# Editing a minibinder against an Acetobacter gp18 domain protein

The target was an Acetobacter protein containing a cyanophage baseplate Pam3 plug gp18 domain, and the sequence used may cover just one domain of it. The binding site lay mostly along its beta strands, with neighboring loops at the edges.

Target sequence: MQAIPLTPTPSQSLAVLLGGQNVGVVLRQRSNGLYADIALNGRTILVGVICQDRTLLVGRSYHGMKGDLVFVDQYGKTDSNPTYDGLGSRYVLYWIEPGETIP

Starting minibinder, 79 residues: QILHFQLPPGPDGDDEYAEIRRKMLLAFMIVFDAQSKKKLTKKDIEEFRKLIEEISKNPKFKENVDKLLKMVKEIYNGQ

In silico complex, binder last:
């Protein structure tokens, strides 16, 4: 499990090597939540995934990525979901390997 | 080896910048891969150029485009 550095901004994008895969993420804050677009090895695989605490971003929506991404609220299970102003501090994005559990 | 770009926020509702943000990400992934291998192939340059043409139609992304172009130039000049 690996923490992915983020900045607390309404919109950002990043590319990172995760499990030998080139993973791209676009995060954008909308009025009703934080949304992610995900790319794998130069191809967009998911668009407009709402980010929720301890909920896999890819999950069963795409089967070709080996591992997954998940936001975890560092304050615990508070029924709060990620917003841009807490990125990189309260809300940490983790890469999880196949078979790892969500904390 | 994490490269970050900050994109302008979109309006609420349907995000008119969503497609451009995805193109920015794909252009960024080309640069990221090229930095790791310290090489730009002919195919890399062609794909990057097409993406930049589309992104550059929106002046809100000019600063992001300029950063990507600078990175590509540095890789090209280093090999």
């Amino acid at each position: 499990m690996q923490a992915i550095p983020l900045t607390p901004t309404p919109s950002q994008s990043l590319a990172v090597l995760l499990g030998g895969q080139n993973v791209g993420v676009v995060l954008r804050q909308r009025s009703n939540g934080l949304y992610a677009d995900i790319a794998l090895n130069g191809r967009t695989i998911l668009v407009g995934v709402i980010c929720q605490d301890r909920t896999l971003l890819v999950g069963r929506s795409y089967h070709g990525m080996k591992g997954d991404l998940v936001f975890v609220d560092q304050y615990g299970k508070t029924d709060s979901n990620p917003t841009y102003d807490g990125l990189g501090s309260r809300y940490v994005l983790y890469w999880i390997e196949p078979g790892e559990t969500i904390p | 080896q994490i490269l970050h770009f900050q994109l302008p926020p979109g309006p609420d509702g349907d995000d008119e910048y969503a497609e451009i943000r995805r193109k920015m990400l794909l252009a960024f992934m080309i640069v990221f891969d090229a930095q790791s291998k310290k090489k730009l192939t002919k195919k890399d340059i062609e794909e990057f150029r097409k993406l930049i043409e589309e992104i550059s139609k929106n002046p809100k992304f000019k600063e992001n485009v300029d950063k990507l172009l600078k990175m590509v130039k540095e890789i090209y000049n280093g090999q």

The binder met this site with a short strand, paired backbone to backbone with a target strand, and with its first helix. Each mutant was made from, and compared with, the best design so far, called the template. All structures and outcomes here were computed, and none was confirmed by experiment.

## Gln6 to Asn and Asp15 to Glu

Gln6, in the binder's strand, rested against target Thr9, while Asp15, in the helix, had no steady contact. Judged against the starting design, the predicted hold of the mutant with Asn6 and Glu15 was far firmer, and it became the template.

Asn6 only grazed target Ser11, and Glu15 found no lasting partner. Elsewhere, binder Gln1 gained a backbone hydrogen bond to target Leu17, and binder Phe5 settled against target Ser13 and Leu14. The strand may have seated better, but neither edit could be credited alone.

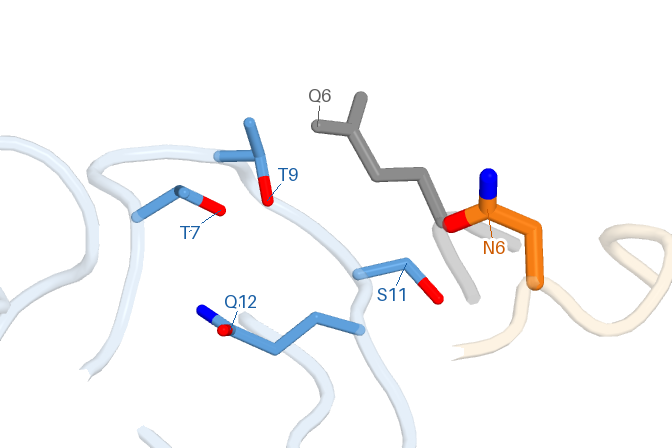
Gln6 to Asn beside target Thr7, Thr9, Ser11 and Gln12, with the old side chain gray, the new one orange and target residues blue. Throughout, dashed lines are the polar contacts of just the one model drawn; the text follows the consensus of the predictions, so the two can differ.

## Phe32 to Tyr

Phe32, in the binder's helix, lay against target Ala15, Val16 and Leu17. In the prediction, the Tyr mutant seemed to bind far less strongly than the template, so Phe stayed.

Tyr kept those neighbors and added a hydrogen bond to the backbone of target Leu17, while binder Gln1 lost its own bond to that residue. The hydroxyl may have cost more in this nonpolar patch than its bond repaid.

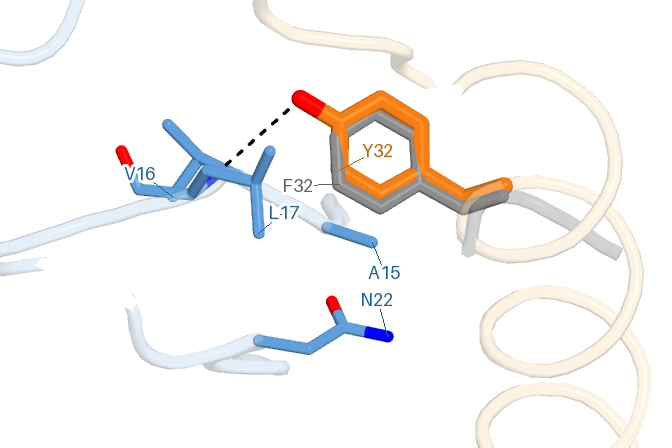
Phe32 to Tyr with target Ala15, Val16, Leu17 and Asn22.

## Leu3 to Phe and Ala18 to Asp

Leu3, in the binder's strand, shared a backbone hydrogen bond with target Ala15, and helix residue Ala18 had no steady contact. Phe3 and Asp18 were modeled together and appeared to impair binding greatly. Neither was kept.

Phe3 preserved the backbone bond, and Asp18 formed a salt bridge with target Arg28. That attractive pairing evidently was not enough, though the contacts did not reveal which edit did the harm.

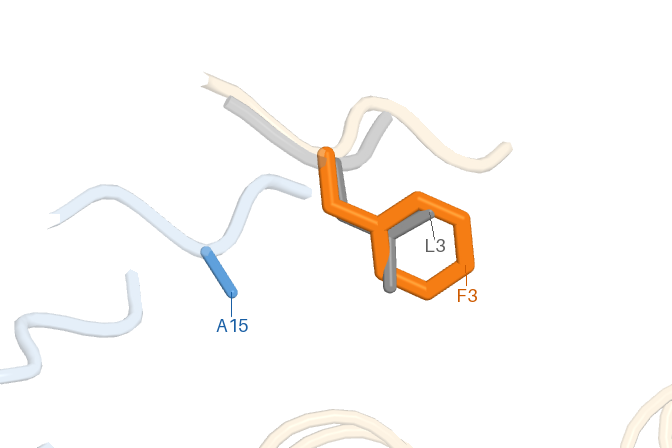
Leu3 to Phe beside target Ala15.

## Arg21 to Leu

Arg21, in the binder's helix, held its positive charge close to that of target Arg28. The predicted effect of replacing it with Leu was favorable, and this mutant became the template.

Leu21 nestled against target Val26 and Arg28. The edit probably relieved charge repulsion while offering a nonpolar surface to the valine and to the hydrocarbon stem of the arginine.

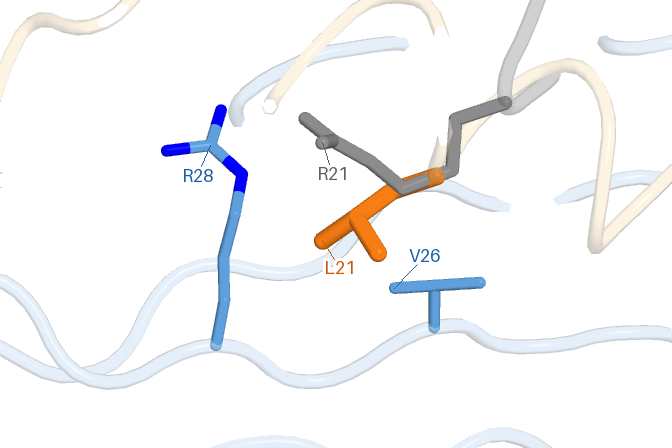
Arg21 to Leu with target Val26 and Arg28.

## Phe5 to Asn

Binder Phe5 paired with target Ser13 through a backbone hydrogen bond. Consider Asn in its place, which tended to leave predicted binding alone. The template kept Phe.

Asn5 made the same bond. Since strand pairing uses main-chain atoms, the aromatic ring was apparently dispensable.

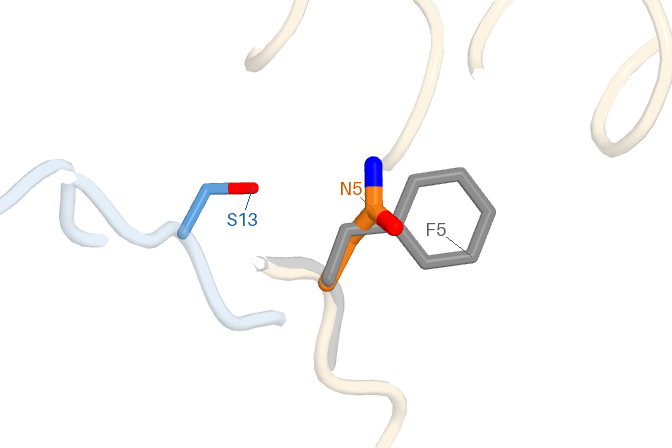
Phe5 to Asn beside target Ser13.

## Asn6 to Pro

In the current template, binder Asn6 hydrogen bonded to target Thr7 and Thr9 and leaned on the latter. With Pro there, modeled binding appeared greatly diminished, and Asn stayed.

Pro6 merely brushed target Thr9, Ser11 and Gln12. Losing both hydrogen bonds was a likely cause, and proline's restricted backbone also tends to sit poorly in a strand.

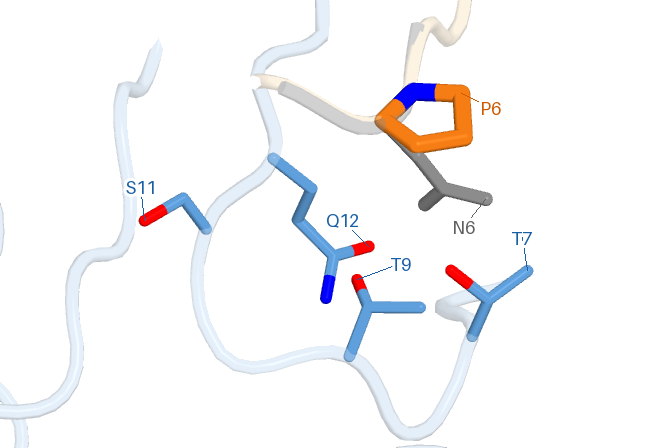
Asn6 to Pro with target Thr7, Thr9, Ser11 and Gln12.

## Leu21 to Trp

Binder Leu21 sat against target Val26 and Arg28. Compared with the template, the Trp mutant had a far looser predicted hold and was dropped.

Trp21 kept both contacts and reached target Ser11, which lost its hydrogen bond to binder Tyr17. The double ring may have been too bulky to fit without disturbing the surrounding interface.

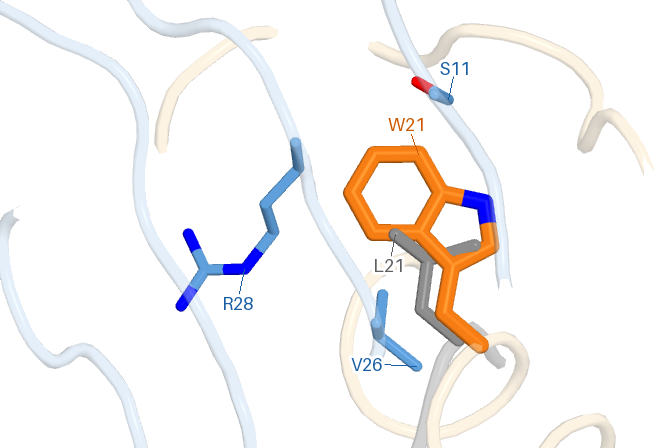
Leu21 to Trp with target Ser11, Val26 and Arg28.

## Leu25 to Lys and Phe32 to Met

In the binder's helix, Leu25 covered target Gly24, Val25, Val26, Asp37 and Ala39, while Phe32 touched target Ala15, Val16 and Asn22. The mutant with Lys25 and Met32 seemed, by prediction, to bind far less strongly than the template, and was set aside.

It could not be placed reliably on the target, so its contacts were unknown. Burying a lysine's charge on a largely nonpolar surface was a plausible problem, but the lost aromatic ring may also have mattered.

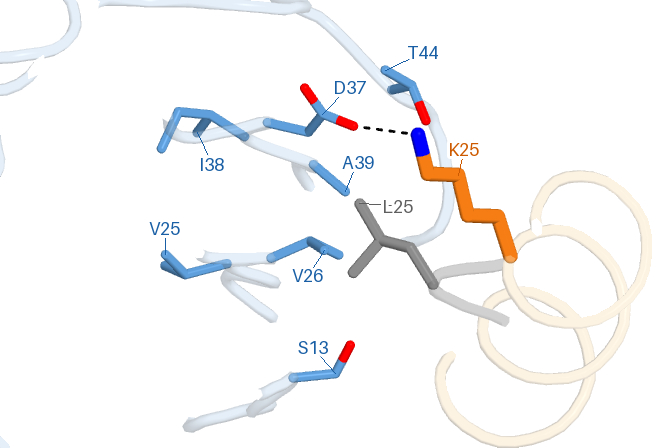
Leu25 to Lys with target residues including Val25, Val26, Asp37 and Ala39.

## His4 to Asn

His4, in the binder's strand, lay against target Thr7 and Gln12 and hydrogen bonded to the latter. When Asn was modeled here, it appeared to impair binding severely. His was retained.

Asn4 still bonded to target Gln12 and touched target Leu14, but no longer reached Thr7. Binder Asn6 and Tyr17 also lost their hydrogen bonds to target Thr9 and Ser11, respectively. The histidine ring may have helped hold this polar network in place.

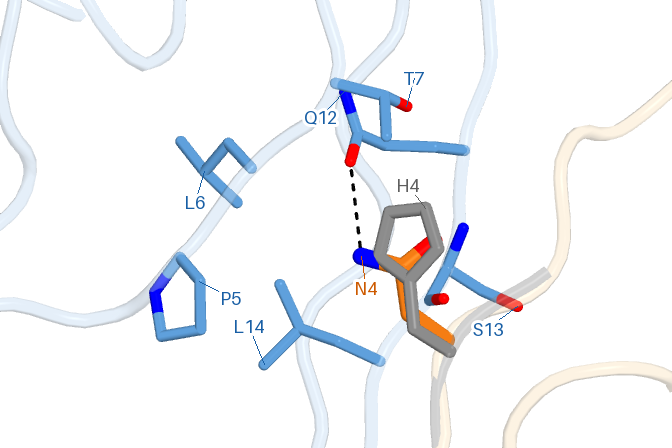
His4 to Asn with target residues including Thr7, Gln12 and Leu14.

## Phe5 to Leu

Binder Phe5 still met target Ser13 through its backbone. The computed effect of Leu on binding was detrimental, and the edit was not kept.

The backbone bond survived, although neighboring Asn6 lost its packing against target Thr9. The contacts did not clearly explain why Leu fared poorly where Asn had been tolerated.

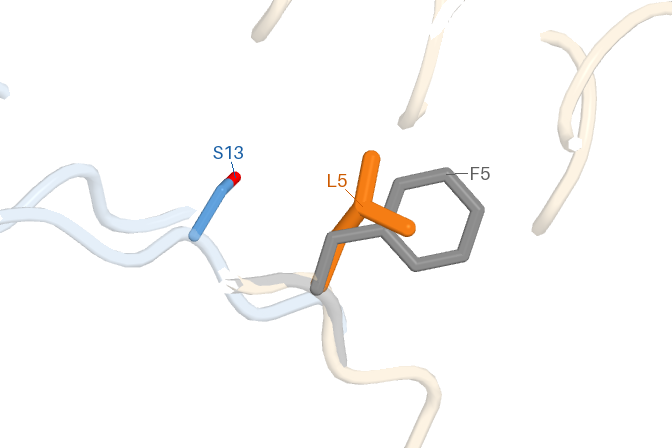
Phe5 to Leu beside target Ser13.

## Phe28 to Glu

Phe28, in the binder's helix, rested on target Ser13, Leu14 and Ala15. Consider Glu at this position, which improved predicted binding by a wide margin. This mutant became the template.

Glu28 kept all three contacts and added hydrogen bonds to target Ser13 and the backbone of Ala15. This stretch of target strand offered polar groups that a phenyl ring could only cover, so a carboxylate able to bond with them probably suited it better.

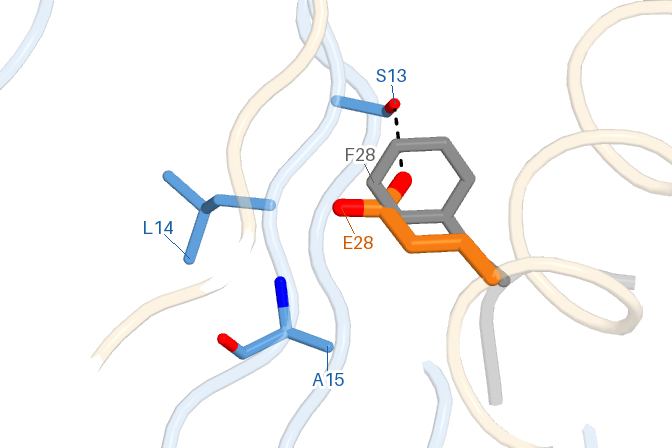
Phe28 to Glu with target Ser13, Leu14 and Ala15.

## Ile2 to Phe

Ile2, just before the binder's strand, touched target Pro5, Leu14 and Val16. Judged against the template, the Phe mutant's predicted hold was neither firmer nor looser, so Ile stayed.

Phe2 lay on target Pro5 and Val16 but gave up Leu14. This nonpolar patch seemed to accept either a branched or an aromatic side chain.

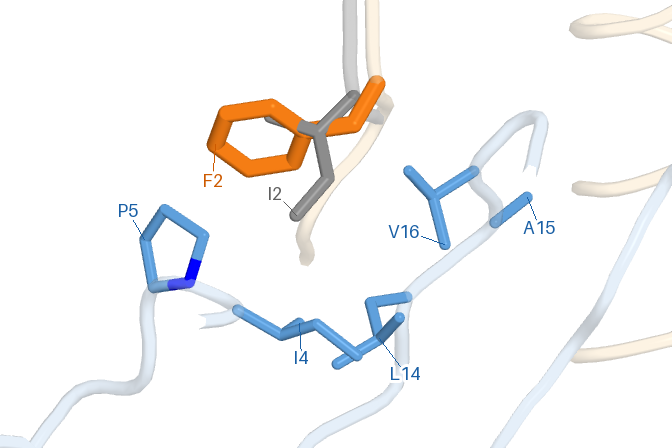
Ile2 to Phe with target residues including Pro5, Leu14 and Val16.

## Pro8 to His and Leu25 to Met

Pro8, in a binder loop, only skimmed target Ser11, while binder Leu25 sat on target Gly24, Val25 and Val26. With His8 and Met25, the modeled mutant seemed to bind much less strongly than the template. Both edits were dropped.

His8 remained a marginal contact, and Met25 extended its reach to target Ala39. Binder Glu28 lost its packing on target Leu14 and Ala15, and its hydrogen bond moved from the backbone of Ala15 to that of Leu14. That disturbance may explain the loss, but it could not be assigned to either edit.

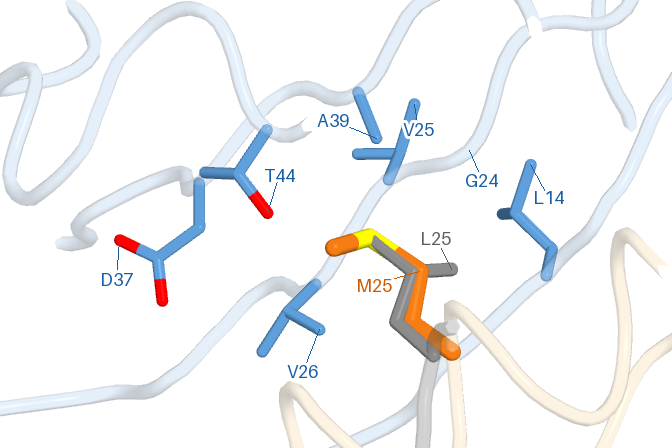
Leu25 to Met with target residues including Gly24, Val25, Val26 and Ala39.

## Asp33 to Asn

Asp33, in the binder's helix, made only glancing contact with target Asn22. In the presence of Asn33, predicted binding appeared unaffected, and the template was unchanged.

The new contact was just as faint, suggesting that the charge mattered little at this rim of the interface.

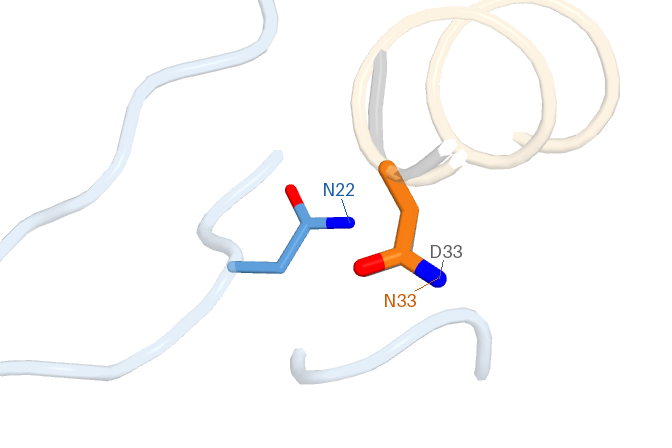
Asp33 to Asn beside target Asn22.

## Phe5 to Leu on the Glu28 template

Binder Phe5, still paired with the backbone of target Ser13, was again replaced with Leu. The predicted effect on binding was neutral, and Phe stayed.

Leu5 kept the backbone bond, though binder Glu28 lost its contacts with target Ala15. The earlier penalty thus seemed to depend on the rest of the design, for reasons the contacts left unclear.

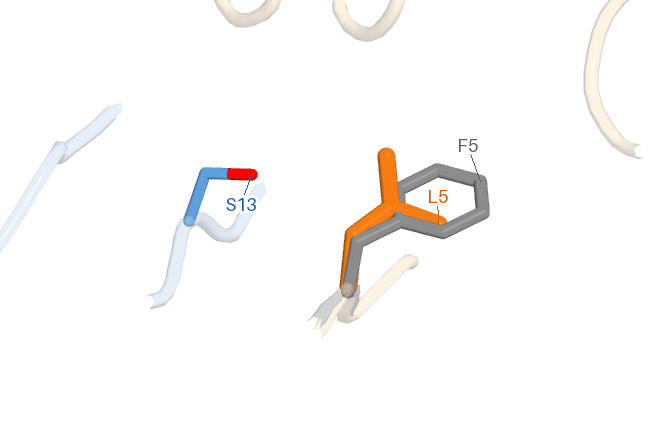
Phe5 to Leu with target Ser13.

## Leu3 to Met

Binder Leu3 was bonded to target Ala15 through the main chain. Consider Met here, which tended to leave computed binding as it was and was not carried forward.

Met3 made the same bond, so this position probably contributed mainly through its backbone.

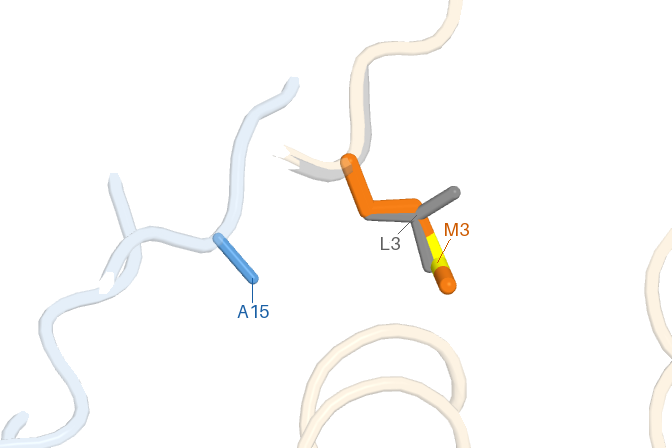
Leu3 to Met beside target Ala15.

## Leu21 to Tyr

Binder Leu21 still lay against target Val26 and Arg28. With Tyr in its place, modeled binding appeared unaffected, and Leu remained.

Tyr21 kept both contacts and hydrogen bonded to target Ser11, which lost its bond to binder Tyr17. Trp had broken that same bond without replacing it, which may partly explain the difference, although the two were tried on different templates.

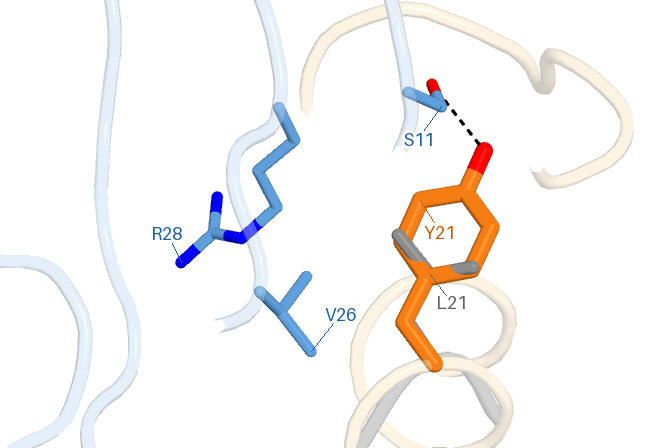
Leu21 to Tyr with target Ser11, Val26 and Arg28.

## The final design

The best design overall carried Gln6 to Asn, Asp15 to Glu, Arg21 to Leu and Phe28 to Glu. It was predicted to bind far better than the start, with a confidently modeled interface.

Final sequence: QILHFNLPPGPDGDEEYAEILRKMLLAEMIVFDAQSKKKLTKKDIEEFRKLIEEISKNPKFKENVDKLLKMVKEIYNGQ

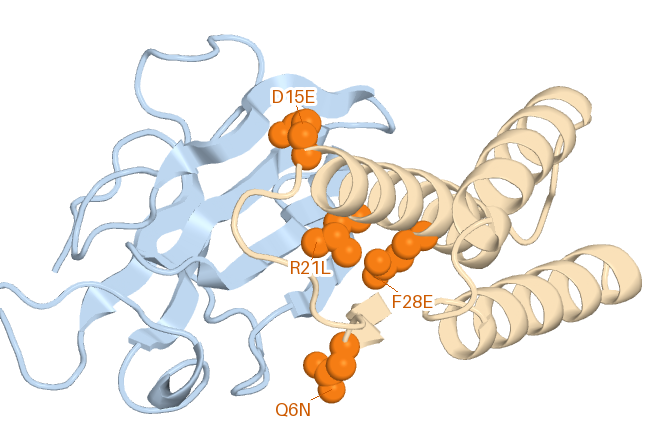
The final complex, with the target pale blue, the binder pale orange and side chains that differ from the start as orange spheres.

## What this target wants from a binder

The predictions favored a binder whose positions 3, 5 and 7 paired through the backbone with target Ala15, Ser13 and Ser11. Side chains at 3 and 5 had some freedom, and position 2 accepted Ile or Phe. His4 and Asn6 were the preferred partners for target Thr7, Thr9 and Gln12.

Along the helix, they favored an uncharged Leu or Tyr at 21, beside target Val26 and Arg28, and a hydrogen-bonding Glu at 28, facing target Ser13 and Ala15. Binder Leu25, Met29 and Phe32 supplied the main nonpolar packing, while binder Asp12 and Arg22 formed salt bridges with target Arg30 and Asp37, although positions 12, 22 and 29 were never varied.

The predictions argued against Asn at 4, Pro at 6, Arg or Trp at 21 and Tyr at 32. Replacing Leu25 also looked risky, though it was only tried alongside other edits. An added hydrogen bond or salt bridge did not by itself ensure better predicted binding.